Nanobody design against a Planctomycetota RNA-binding protein

The target, an RNA-binding protein from a Planctomycetota bacterium: MAGSNEISRRDGLTLAQAVKAAGLAETGGQGKFIIREGQIRVNGVPETKPGAQLKVGDRIAMDGEPEWIVTE

The starting nanobody, numbered sequentially along its chain: QVQLVESGGGLVQAGGSLRLSCTASGRSVSDLDMAWFRQAPGKEREFLATVEGGNDGQYYMDSVKGRFTISRDKGKNTVYLQMDSLKPEDTAVYYCTASPDEDSDYDYWGQGTQVTVSS

Co-folded model of the target and the binder:
């Protein structure tokens, strides 16, 4: 699907959940490793806490991948 | 509640091996994402490796890949870190950690065990 790279926050969204939802990882554990490894940036800044809570408007990036934005 | 106790640290010559143990209580190691961290003097804690609960997926940082191996013994509710080809740079306090689910931080920490690698 061409278009937006968006992930709904809904009732709450952790970075680990977003990484998995964006397809940047296949499993939760792989996602946590990628985050702890420092490959994920939130609003341009590396974030290594898998449990970090995301806000509407946060931008999630990984080198070589399209950027994702957190929405309602 | 999860409690974690590390053991097996000590003094070893460069090129040598040690096996660290981490025994859990309160929950099965099979239901937890487990990880090892270390902290060398004057440095920040360094994430080393993790093993997933359930599926045993294992992931290693480049600094230890090929030298360190995680394993579990479910009967003893214990996770091991086999450390081979040790270098003086591996000298640190090693911490066993656990996360209760795939979406959480590694929030449970042991007290740590000292590993000293002499040249």
């Amino acid at each position: 699907m061409a278009g937006s790279n968006e992930i709904s926050r809904r009732d709450g969204l952790t970075l680990a959940q977003a990484v998995k939802a964006a397809g940047l990882a296949e499993t939760g554990g792989q996602g946590k490793f990628i985050i702890r490894e420092g490959q994920i940036r939130v609003n341009g800044v590396p974030e290594t806490k898998p449990g970090a809570q995301l806000k509407v408007g946060d931008r999630i990036a990984m080198d070589g991948e399209p950027e994702w934005i957190v929405t309602e | 509640q999860v409690q974690l106790v590390e053991s097996g640290g000590g003094l070893v010559q460069a090129g040598g091996s040690l096996r660290l143990s981490c025994t859990a209580s309160g929950r099965s190691v099979s239901d937890l994402d487990m990880a090892w961290f270390r902290q060398a003097p004057g440095k920040e804690r360094e994430f080393l490796a993790t093993v997933e609960g359930g599926n045993d997926g294992q992931y290693y940082m480049d600094s230890v890949k090929g030298r360190f191996t995680i394993s579990r013994d479910k009967g003893k509710n214990t996770v091991y870190l086999q450390m081979d080809s040790l270098k003086p740079e591996d000298t640190a306090v090693y911490y066993c950690t656990a996360s209760p689910d795939e979406d959480s931080d590694y929030d449970y920490w042991g007290q740590g065990t000292q590993v000293t690698v002499s040249s």

All structures and binding outcomes here are computed predictions, not laboratory measurements.

Trial 1. Problem: The binder's Tyr59, in CDR2, packs against target Gln30 and Phe33, while its Glu102, in CDR3, rests on target Gly28 and forms a salt bridge with Lys20. What do Y59V and E102H do together? Solution: Predicted binding is sharply reduced, and no reliable pose emerges. Lost packing or lost charge could be responsible.

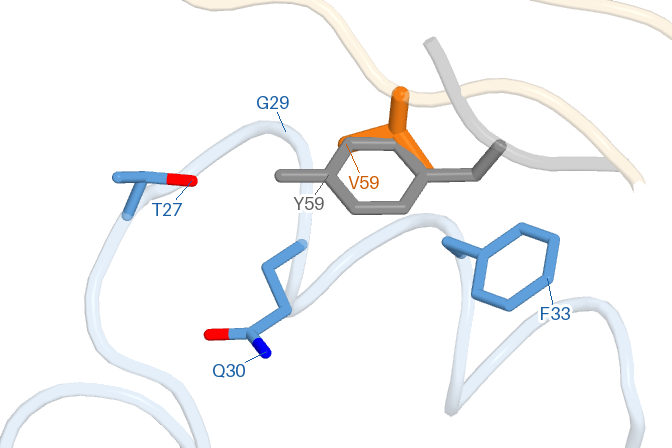
Y59V near target Gln30 and Phe33, with the old side chain gray, the new one orange and target residues blue. Here and below, any dashes link polar atoms that lie close in one sampled model; the description keeps to bonds found in a majority of the models.

Trial 2. Problem: Asp33 in CDR1 packs and forms a salt bridge with target Lys32, and Tyr106 in CDR3 grazes target Lys32 and Arg36. How do D33N and Y106M fare? Solution: The variant is expected to be a weaker binder, with an uncertain pose. Neutral asparagine cannot form the salt bridge, though either replacement may contribute.

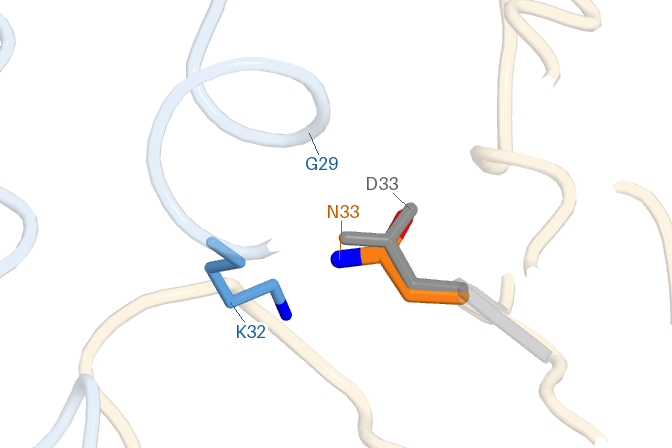
D33N, overlaid on the earlier pose, near target Gly29 and Lys32.

Trial 3. Problem: Asp103 in CDR3 packs against and hydrogen-bonds to target Gln17. What happens with D103L? Solution: Predicted binding is improved, and this becomes the working design. Leu103 packs against both Gln17 and Lys20 on a target helix, although the binder's Asp105 loses its salt bridge to target Lys49. The hydrocarbon stems of these polar residues probably suit a nonpolar partner.

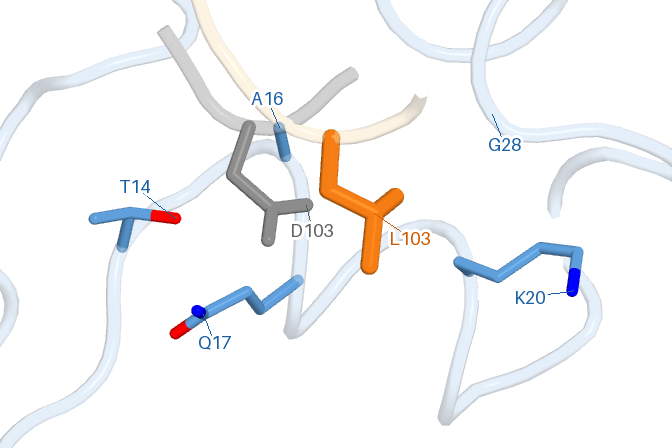
D103L beside target Gln17 and Lys20.

Trial 4. Problem: The binder's Leu103 now lies against target Gln17 and Lys20. What does L103Q do? Solution: A much weaker binder is expected. Gln103 touches only Gln17, and two CDR3 contacts disappear: Glu102's backbone hydrogen bond to target Lys32 and Asp105's packing on target Pro50. A polar tip seems less suited to covering this patch.

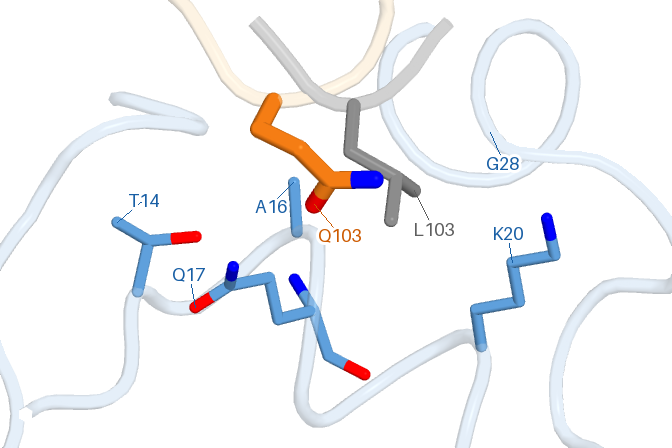
L103Q beside target Gln17 and Lys20.

Trial 5. Problem: Glu52 in CDR2 hydrogen-bonds to target Thr27 and the backbone of Gly29 and Gln30, and packs on Gly29. The binder's Tyr106 only brushes target Lys32 and Arg36. What follows from E52R with Y106R? Solution: Predicted binding is greatly reduced, with no dependable pose. Arginine cannot accept hydrogen bonds as glutamate does, and added positive charge may repel this basic surface, but the replacements are not separated.

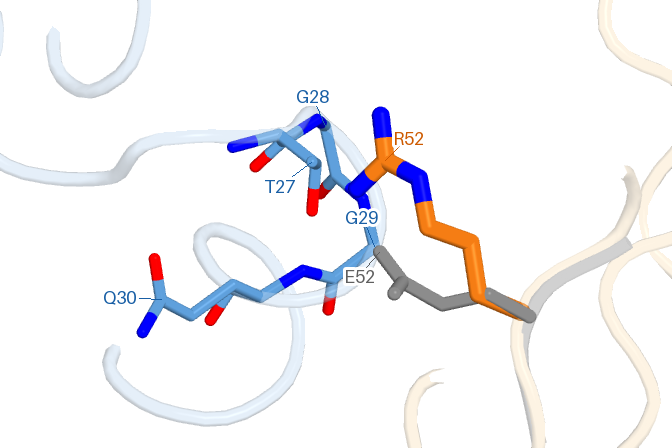
E52R, overlaid on the earlier pose, near target Thr27, Gly29 and Gln30.

Trial 6. Problem: Asp56 in CDR2 has no lasting target contact, while the binder's Leu103 packs on target Gln17 and Lys20. How do D56G and L103F compare? Solution: Predicted binding is essentially unchanged, so the working design stays. Phe103 keeps both contacts, adds target Ala16 and hydrogen-bonds through its backbone to target Thr14. The binder's Asp105 regains target Lys49 and Gly51, but its Glu52 and Glu102 lose hydrogen bonds involving backbone atoms. Gains and losses may cancel.

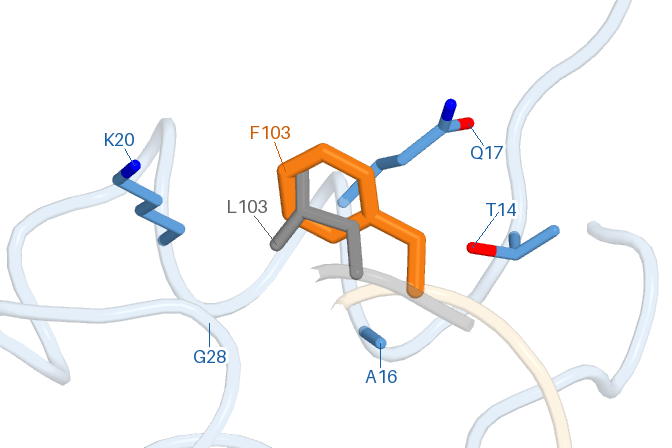
L103F among target Thr14, Ala16, Gln17 and Lys20.

Trial 7. Problem: The binder's Asp33 pairs with target Lys32, and its Glu52 hydrogen-bonds to target Thr27, Gly29 and Gln30. What is the effect of D33N with E52D? Solution: This is expected to be a far weaker binder, and its placement is unresolved. One replacement removes a charge and the other shortens an acid's reach, so both contacts could suffer.

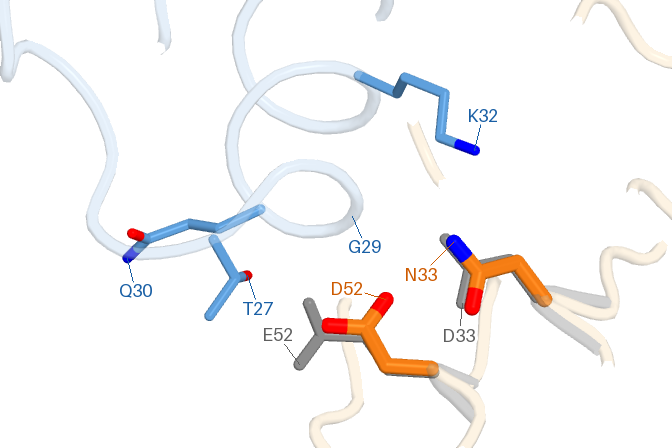
E52D and D33N, overlaid on the earlier pose, near target Thr27, Gly29, Gln30 and Lys32.

Trial 8. Problem: The binder's Asp33 forms a salt bridge with target Lys32. What does D33T do alone? Solution: Predicted binding is reduced. Thr33 only skims target Gly29 and Lys32. The binder's Ser99 and Asp101 lose hydrogen bonds to Lys32, and its Glu52 loses one to Gly29, despite new packing from its Glu52 and Tyr106. The acid probably holds the lysine where other partners can reach it.

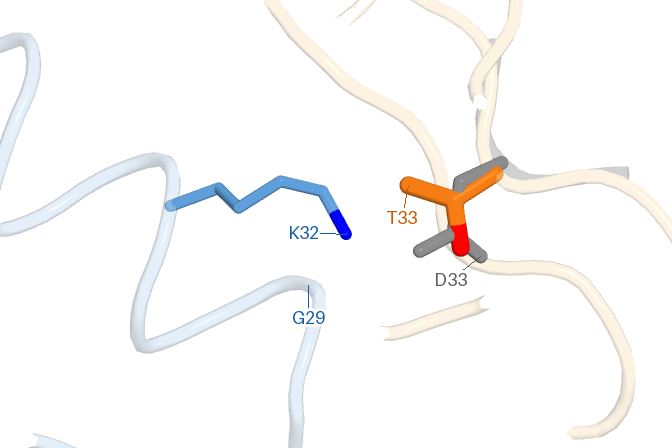
D33T beside target Gly29 and Lys32.

Trial 9. Problem: The binder's Tyr59 packs on target Gln30 and Phe33, and the backbone of Asp101 in CDR3 hydrogen-bonds to target Lys32. What comes of Y59T and D101G? Solution: Predicted binding is heavily reduced, leaving no trustworthy pose. Threonine may be too short to span its partners, or glycine may loosen the loop.

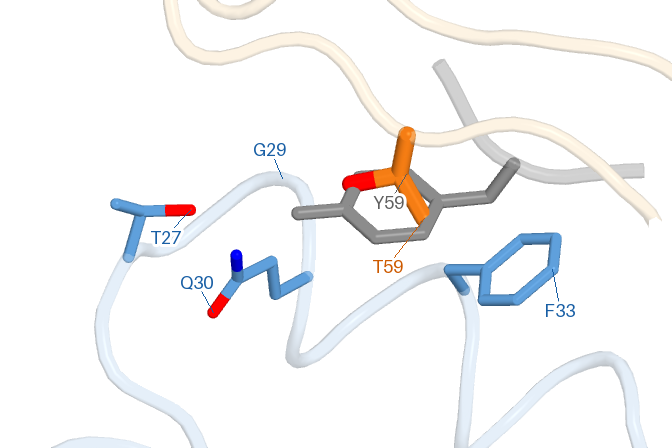
Y59T near target Gln30 and Phe33.

Trial 10. Problem: The binder's Tyr59 bridges target Gln30 and Phe33. How does Y59D fare by itself? Solution: A weaker binder is expected. Asp59 retains only Phe33. The binder's Tyr106 gains packing on target Lys32, but its Ser99 and Glu52 each lose a hydrogen bond. A short, charged side chain is probably poor cover for an aromatic ring.

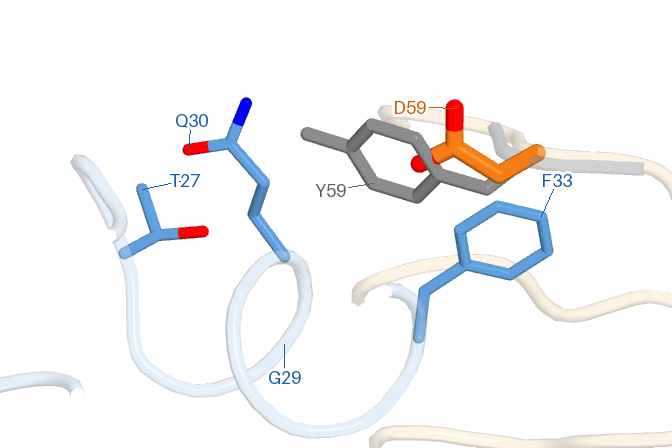
Y59D beside target Gln30 and Phe33.

Trial 11. Problem: In the working design, Asp105 in CDR3 forms a salt bridge with target Arg36 and packs on target Pro50. What does D105Y change? Solution: Predicted binding is strongly reduced. Tyr105 merely packs on Arg36, while the binder's Thr50 loses target Phe33 and its Glu102 loses the backbone bond to target Lys32. The bulky ring apparently cannot make up for the charge pair.

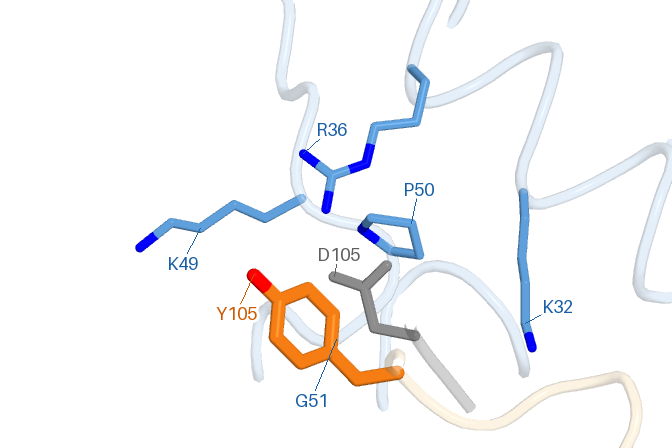
D105Y near target Arg36, Lys49 and Pro50.

Trial 12. Problem: The binder's Tyr59 lies on target Gln30 and Phe33, and its Asp101 backbone bonds to target Lys32. What happens with Y59F and D101N? Solution: The variant is expected to be a much weaker binder, with no convincing pose. The contacts do not explain this, since both the ring and the backbone remain. The missing hydroxyl or charge may matter.

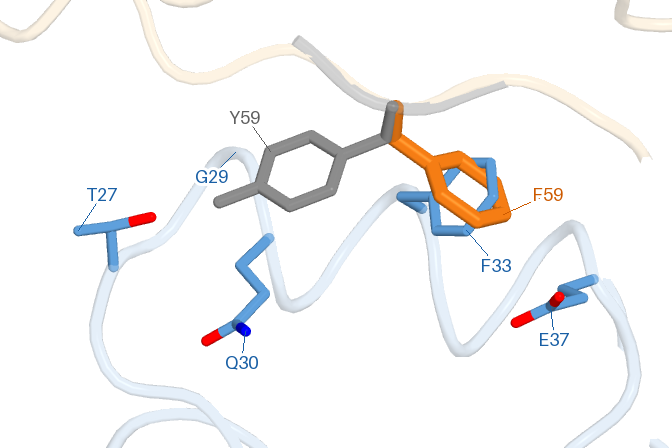
Y59F, overlaid on the earlier pose, near target Gln30, Phe33 and Glu37.

Trial 13. Problem: The binder's Tyr59 touches target Gln30 and Phe33, while Ser104 in CDR3 offers a backbone hydrogen bond to target Lys32. How do Y59T and S104G perform? Solution: The reduction in predicted binding is large, and the pose is in doubt. As in trial 9, a shorter side chain accompanies a potentially floppier loop, so the cause remains open.

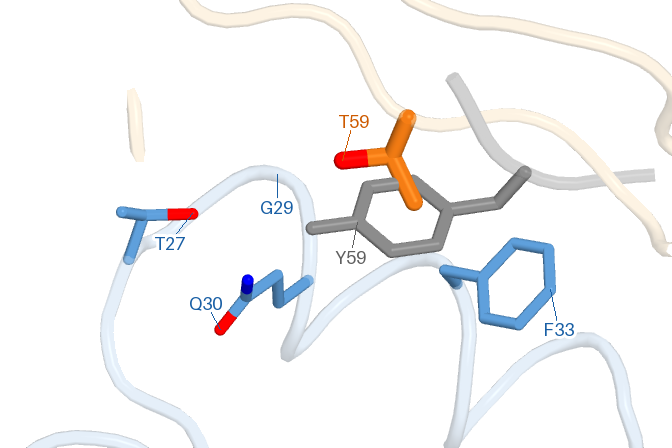
Y59T beside target Gln30 and Phe33.

Trial 14. Problem: Asn55 in CDR2 grazes target Thr27, and nearby Tyr59 packs on target Gln30 and Phe33. What results from N55L with Y59L? Solution: A far weaker binder is expected. Leu55 makes no consistent contact, and Leu59 touches only Phe33. Nonpolar character alone may be insufficient at position 59, though N55L could share the cost.

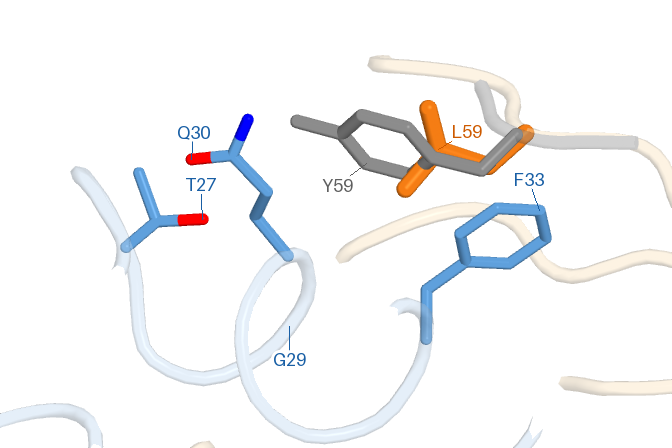
Y59L beside target Gln30 and Phe33.

Trial 15. Problem: The binder's Tyr59 packs on target Gln30 and Phe33, and Ser99 in CDR3 hydrogen-bonds to target Lys32. What do Y59M and S99A do? Solution: Predicted binding is improved, and both replacements enter the working design. Met59 keeps both partners, Ala99 only brushes Lys32, and the binder's Glu52 loses its bonds to the target backbone. Flexible methionine may fit the helix well, but the contacts do not explain the gain, and neither replacement can be credited alone.

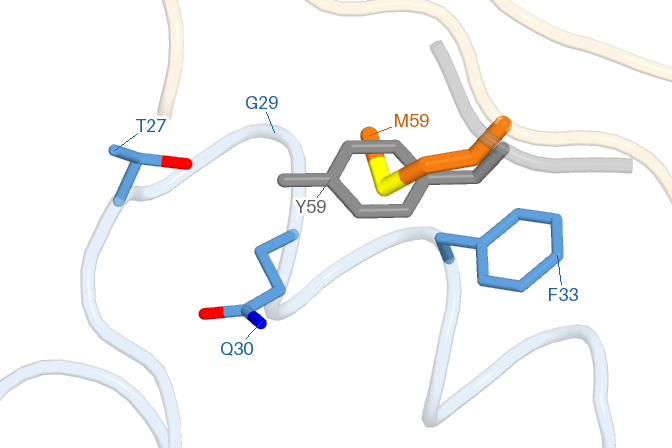
Y59M beside target Gln30 and Phe33.

Trial 16. Problem: The binder's Glu52 still hydrogen-bonds to target Thr27 and packs on target Gly29. What is the effect of E52G? Solution: Predicted binding is greatly reduced. Gly52 has no persistent target contact, suggesting that glutamate's remaining interactions are an important anchor.

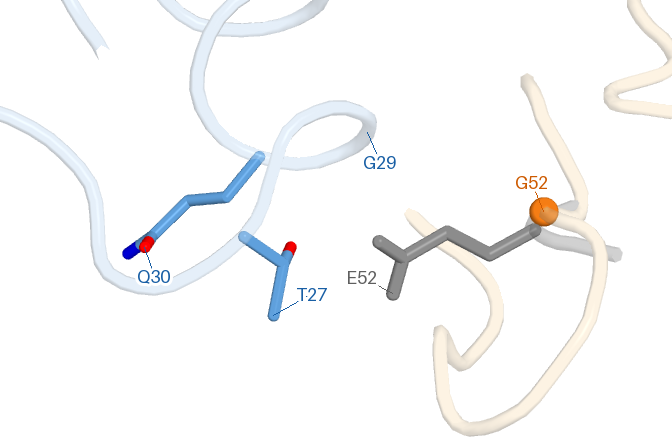
E52G near target Thr27, Gly29 and Gln30.

Trial 17. Problem: The binder's Asp105 pairs with target Arg36 and rests on target Pro50. How does D105F fare? Solution: This is expected to be a much weaker binder, and no reliable pose is found. Like tyrosine, phenylalanine adds bulk and removes the charge, which probably explains both results.

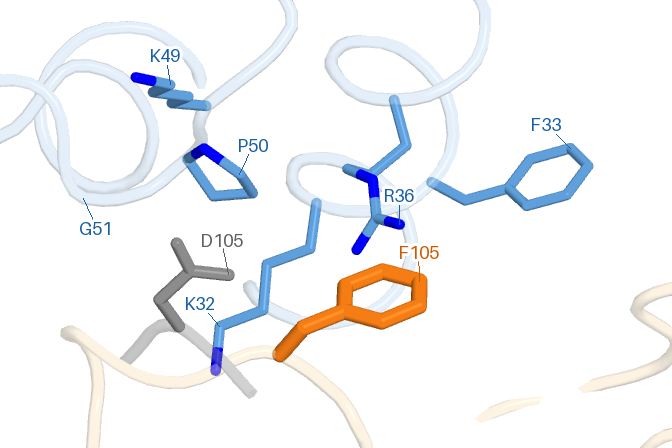
D105F near target Arg36, Lys49 and Pro50.

The best design comes from trial 15 and carries Y59M, S99A and D103L. Its predicted binding is greatly improved over the start, with moderate confidence in the modelled interface.

Its sequence is: QVQLVESGGGLVQAGGSLRLSCTASGRSVSDLDMAWFRQAPGKEREFLATVEGGNDGQMYMDSVKGRFTISRDKGKNTVYLQMDSLKPEDTAVYYCTAAPDELSDYDYWGQGTQVTVSS

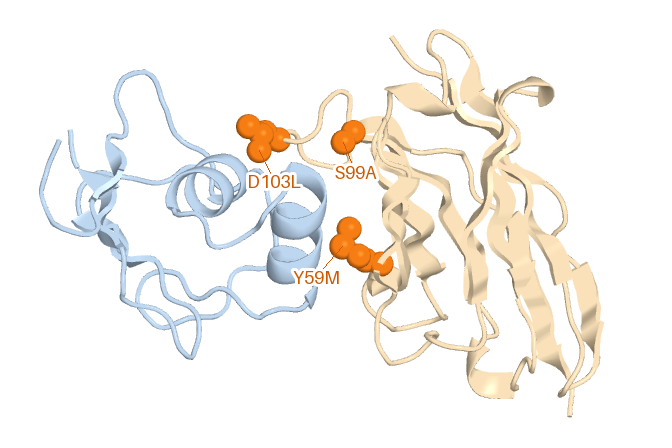
The final complex, with the target pale blue, the binder pale orange and side chains that differ from the start as orange spheres.

The predictions favor acidic binder residues at three sites: Asp33 against target Lys32, Asp105 against target Arg36, and Glu52 reaching target Thr27 and Gly29. The backbones of binder residues 101, 102 and 104 also hydrogen-bond to Lys32.

They favor nonpolar packing around these anchors. Binder position 103 suits leucine against target Gln17 and Lys20, with phenylalanine comparable alongside D56G. Position 59 does best spanning target Gln30 and Phe33, as methionine does alongside Ala99. The binder's Phe37, Phe47, Thr50 and Met61, never varied, complete the packing on target Phe33, Arg36 and Glu37.

The predictions argue against removing the three acids, putting an aromatic ring at 105, a polar side chain at 103 or aspartate at 59. Other short residues at 59, added arginines and changes at 101, 102 or 104 also fare poorly, but only in paired replacements, so those warnings are less certain.